Researcher: A loop phenylalanine stands out in this largely helical site on an anti-sigma factor antagonist from Halanaerobiales.

The target sequence is: MINEPLKISLEANKAVIKFEGEVNFENSNQLKEKVKAELITNEEVDVLIIDLAQVSYLDSSGVGLLLSLFKFMQKRDGSLKVVNPNAKLKRVFDVTKMREIIPVFTDLDKALAES

The starting two-helix minibinder is: SSEEEEEERSERNASLLRLLDRLERVFEERKERLARSGNPEDQEIIRNIEAILEEIRELKEMIRRRMRA

Predicted structure:
Amino acid sequence: MINEPLKISLEANKAVIKFEGEVNFENSNQLKEKVKAELITNEEVDVLIIDLAQVSYLDSSGVGLLLSLFKFMQKRDGSLKVVNPNAKLKRVFDVTKMREIIPVFTDLDKALAES
Amino acid sequence: SSEEEEEERSERNASLLRLLDRLERVFEERKERLARSGNPEDQEIIRNIEAILEEIRELKEMIRRRMRA
Repeated sequence: MINEPLKISLEANKAVIKFEGEVNFENSNQLKEKVKAELITNEEVDVLIIDLAQVSYLDSSGVGLLLSLFKFMQKRDGSLKVVNPNAKLKRVFDVTKMREIIPVFTDLDKALAES
Repeated sequence: SSEEEEEERSERNASLLRLLDRLERVFEERKERLARSGNPEDQEIIRNIEAILEEIRELKEMIRRRMRA
């Protein structure tokens, strides 16, 4: 279980949330609810960026988490972007076709500039 | 023009539905393969895939409602 608060950076209509370690069956639901709680508190956020630079592992439960966040952002006419996945995570996104729906960047500055 | 913006939004929604259809098939095929093997250790993975499929289906319905409105 994740006991630490989310690392979030807010600027105007954009939020950057850094995930760390692993995203797996044990923590994906808690992580999802923590992110949603931040978005509920910050209704002005319509661009959500998930930074995966410190994520070493992500499985199908992590894909489900990202799809759930994508759905949440779609409800407010916003967008979800993902940045800095390692090669292993990129392979997961490729085989699941997630990249066709959720844009993936290798540079946080580019993700911030595009909206 | 606002008519061109509406056309672009409608096409984006249609494109998103097609992408979600493909994603749904990927996860359905994976679930079927795991179920056919009959490995009891895969039950938690199958439940997670079912949750993913439910998210995809809810997304598709939300987008369809937008296109009807």

Modeller: Every structure and binding effect here is predicted, and none is measured. Substitutions are in the binder, and each mutant is compared with the reference, the best design so far.

Researcher: What does L to E at position 23 do?

Modeller: Computed binding goes up, making this the reference. On the first helix, glutamate keeps leucine's contacts with target K97 and I101 but loses L67, while binder I45 leaves target F25. The nearby lysine may suit a negative charge, but the contacts don't explain the gain.

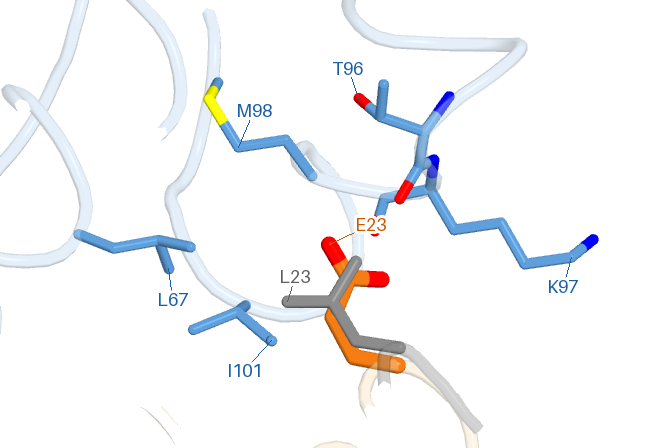
L to E at position 23, with the old side chain gray, the new orange, and target L67, T96, K97, M98 and I101 blue. Dashes in these pictures mark polar contacts in a single prediction; the discussion ignores those that don't recur across predictions.

Researcher: And R to K at position 22, L to E at 59 and R to K at 66?

Modeller: Computed binding goes down sharply, with no reliable placement. The original residues pair with target E100, pack against F70 and K71, and hydrogen-bond to Q74, respectively. Burying a charge beside F70 may be costly, but no substitution is isolated.

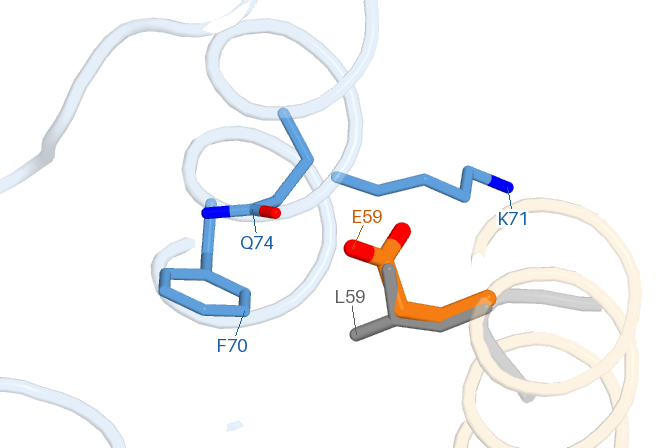
L to E at position 59, overlaid on the earlier pose, with target F70, K71 and Q74.

Researcher: M to F at position 62?

Modeller: It is predicted to be strongly deleterious. This second-helix methionine lies against target Q74 and K75, whereas the mutant's binding mode is uncertain. A rigid ring may fit poorly in this particular sequence.

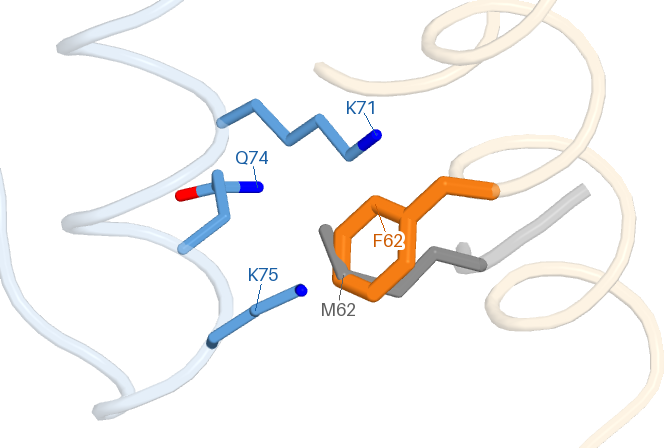
M to F at position 62, with target K71, Q74 and K75.

Researcher: What about E to M at position 23 with V to I at 26?

Modeller: The pair is predicted to be beneficial and is kept. Methionine trades target K97 and I101 for L67 and M98, plausibly suiting that hydrophobic patch. Isoleucine, like valine, touches target K97. Either could contribute.

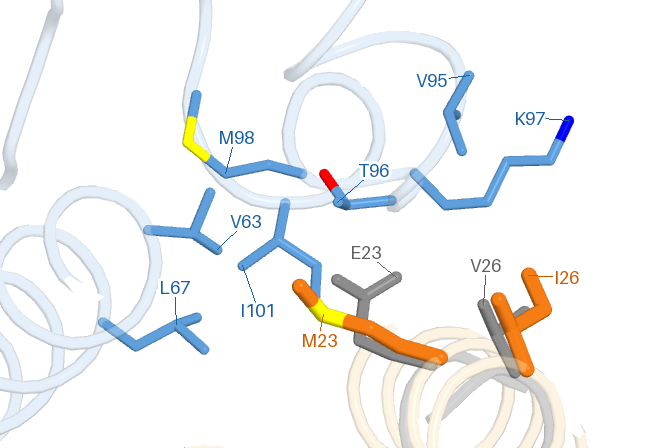
E to M at position 23 and V to I at 26, with target V63, L67, V95, T96, K97, M98 and I101.

Researcher: E to A at position 8?

Modeller: The prediction is neutral, so the reference stands. Neither side chain at this first-helix position makes lasting contact with the target.

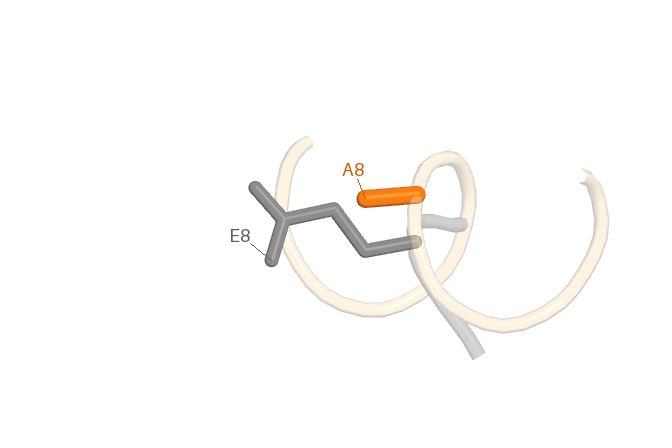
E to A at position 8, with no target residue close enough to draw.

Researcher: How does E to Q at position 44 fare?

Modeller: Computed binding goes up, and the glutamine carries forward. Both side chains reach from the second helix to target F25, whose ring may prefer an uncharged neighbour. Elsewhere, binder M23 adds target K97 and I101, binder N48 hydrogen-bonds to target S60, and binder L20 loses target I101.

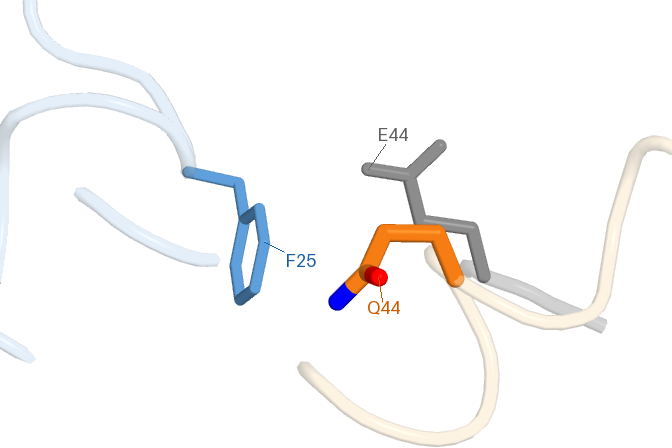
E to Q at position 44, with target F25.

Researcher: M to F at position 23, E to Q at 55 and L to Y at 59?

Modeller: Together they are predicted to be strongly deleterious, leaving no dependable pose. In the reference, binder M23 nestles among target L67, K97, M98 and I101, binder E55 bonds with target S68 and K71, and binder L59 meets target F70 and K71. Crowding by the rings or loss of the K71 salt bridge could be responsible.

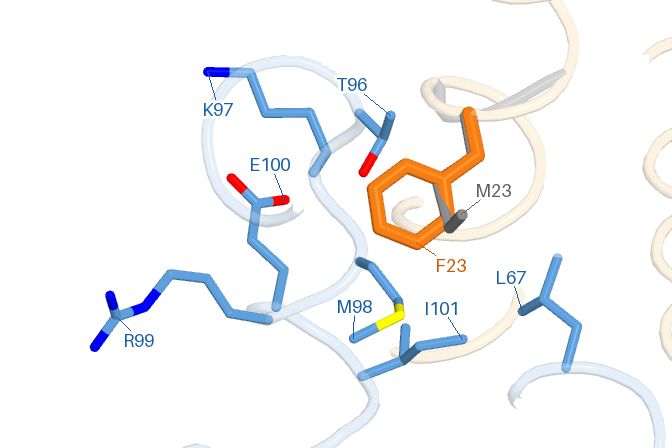
M to F at position 23, overlaid on the earlier pose, with target L67 and T96 through I101.

Researcher: L to V at position 16 with M to E at 23?

Modeller: Computed binding goes far down, and the binder's placement becomes uncertain. Valine may fall short of target F70 and I101, which leucine reaches from the first helix, while glutamate gives up methionine's hydrophobic character. An earlier reference accommodates that glutamate, so its charge isn't simply forbidden.

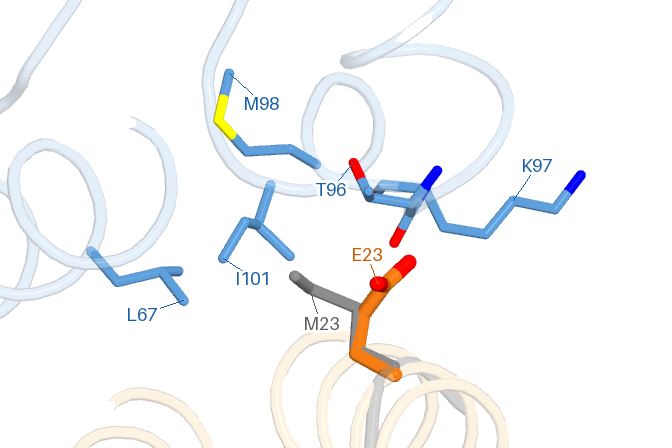
M to E at position 23, overlaid on the earlier pose, with target L67, T96, K97, M98 and I101.

Researcher: And L to P at position 16 with E to K at 58?

Modeller: This mutant is predicted to be highly deleterious, with no trustworthy pose. Proline may distort the helix facing target F70 and I101, and lysine replaces the salt-bridge partner of target K71 with a like charge. Their effects can't be separated here.

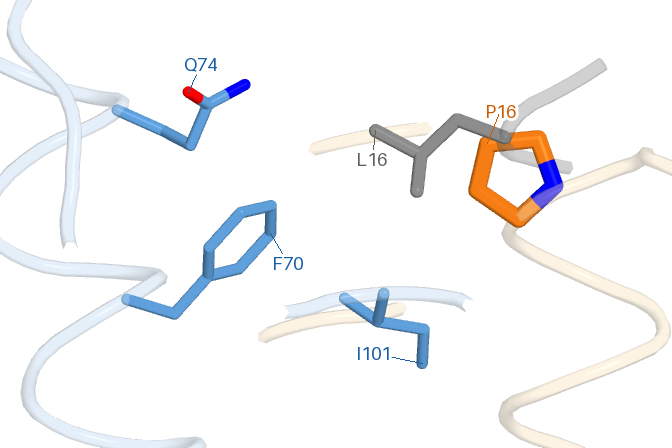
L to P at position 16, with target F70, Q74 and I101.

Researcher: R to Y at position 66?

Modeller: Computed binding goes down steeply. Near the second helix's end, arginine hydrogen-bonds to the backbone and side chain of target Q74, whereas tyrosine only grazes Q74 and K75. Those bonds probably matter, though binder M23 and N48 also lose some packing.

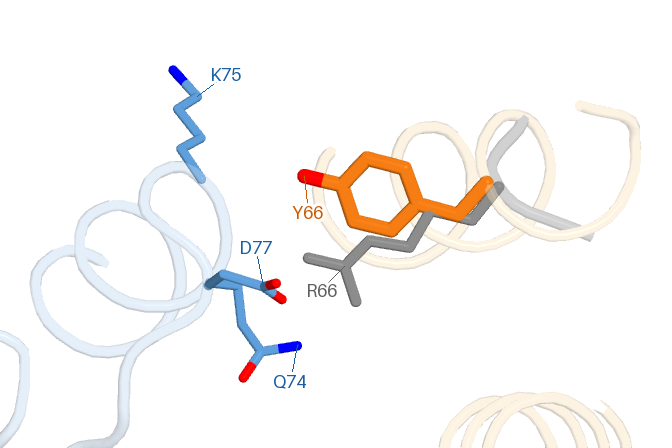
R to Y at position 66, with target Q74, K75 and D77.

Researcher: I to A at position 52?

Modeller: It is predicted to be neutral and isn't kept. Isoleucine rests against target S60 and V63; alanine just brushes S60, G64 and L67. Other contacts may compensate: binder F27 reaches target V63, and binder R30 replaces binder N48 in hydrogen-bonding to target S60.

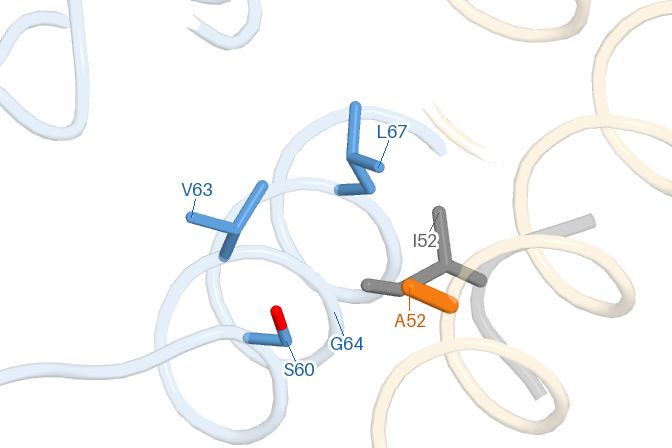
I to A at position 52, with target S60, V63, G64 and L67.

Researcher: What about N to A at position 48, I to A at 52 and M to F at 62?

Modeller: Computed binding goes up, giving a new reference. Position 48 loses its hydrogen bond to target S60, binder A52 sits against that serine, and binder F62 adds target K71 to Q74 and K75. Binder L20, I26 and F27 gain packing, while binder E55 loses its bridge to target K71. Since the phenylalanine alone is predicted to be strongly deleterious, the smaller side chains perhaps let the binder settle and accommodate it, though the reference has also changed since then.

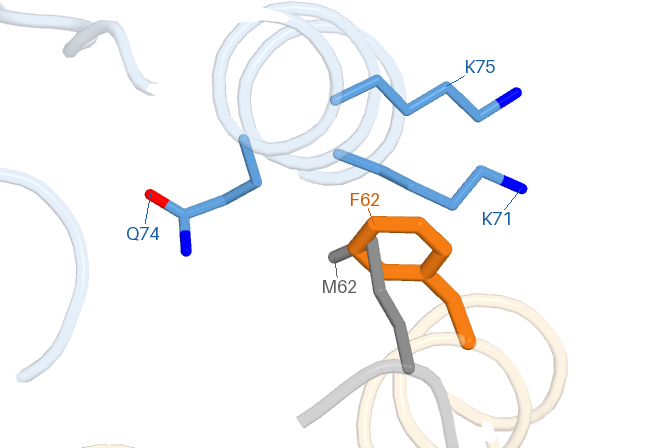
M to F at position 62, with target K71, Q74 and K75.

Researcher: R to I at position 47 with E to K at 58?

Modeller: Computed binding holds about level, so neither is kept. Isoleucine gains a contact with target F25, while lysine forfeits the salt bridge to target K71. These may cancel, or both be minor. That suggests proline is the larger problem in the earlier mutant with this lysine.

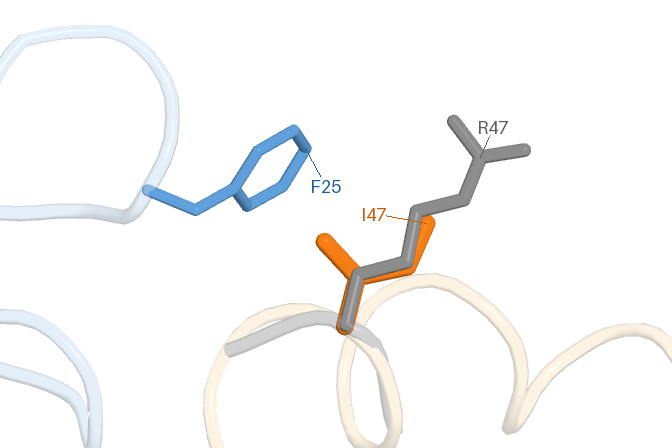
R to I at position 47, with target F25.

Researcher: R to Q at position 30 with Q to G at 44?

Modeller: The predicted effect is neutral, and the reference stays. Position 30 loses its hydrogen bond to target S60, and position 44 its now faint touch on target F25. Both contacts seem dispensable here.

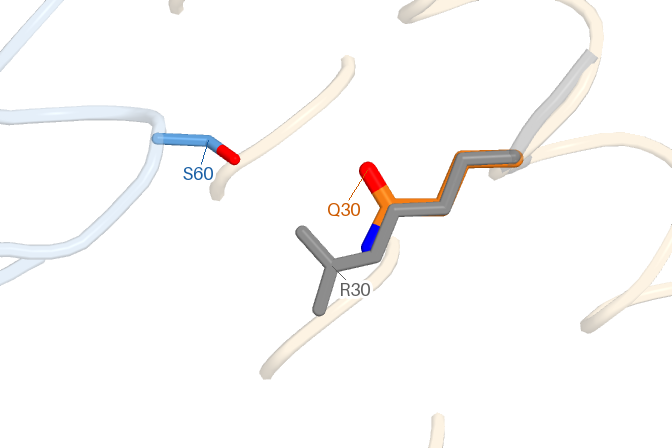
R to Q at position 30, with target S60.

Researcher: L to F at position 19 with F to L at 62?

Modeller: Computed binding goes down a long way. Binder F19 adds target K97 and M98 to E100 and I101, apparently displacing binder M23 from the first two. Binder L62 scarcely reaches target K71, Q74 and K75. Either crowding or lost packing could explain the drop.

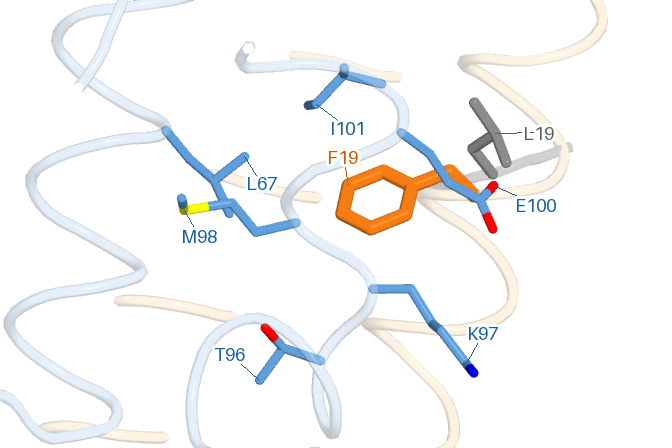
L to F at position 19, with target L67, T96, K97, M98, E100 and I101.

Researcher: E to R at position 11 with S to A at 37?

Modeller: They are predicted to be neutral and aren't kept. Neither first-helix position steadily engages the target, before or after.

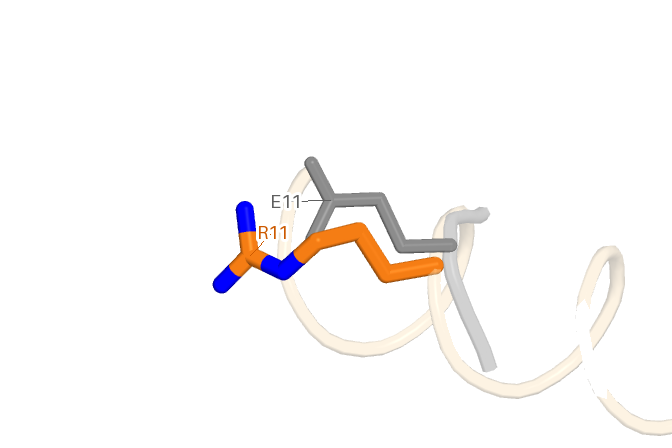
E to R at position 11, with no target residue close enough to draw.

Researcher: Which design is best overall?

Modeller: The binder carrying M23, I26, Q44, A48, A52 and F62, with a confidently modelled interface and predicted binding far above the start.

Its sequence is: SSEEEEEERSERNASLLRLLDRMERIFEERKERLARSGNPEDQQIIRAIEAALEEIRELKEFIRRRMRA

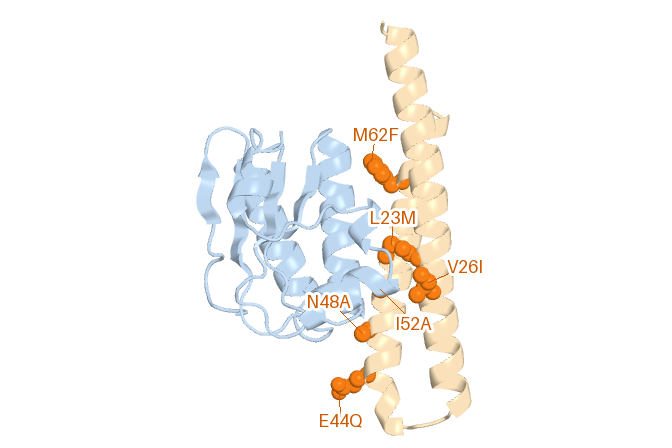
The final complex, with the target pale blue, the binder pale orange and side chains differing from the start as orange spheres.

Researcher: So what does this target want from a binder?

Modeller: The predictions favor a hydrophobic face against target L67, F70, M98 and I101, built from binder leucines at 16, 19, 20 and 59, flexible methionine at 23 and isoleucine at 56. Binder I26 and F27 extend it over target T96. They also favor arginine at 66, bonding to target Q74 and D77, and phenylalanine at 62 when accompanied by alanines at 48 and 52. Binder R22 and E58 pair with target E100 and K71, though neither bridge is shown to be essential.

They argue against tyrosine at 66 and, from combined substitutions only, against shortening or kinking position 16, putting rings at 19, 23 or 59, or charging 59. Positions 8, 11 and 37 appear to matter little.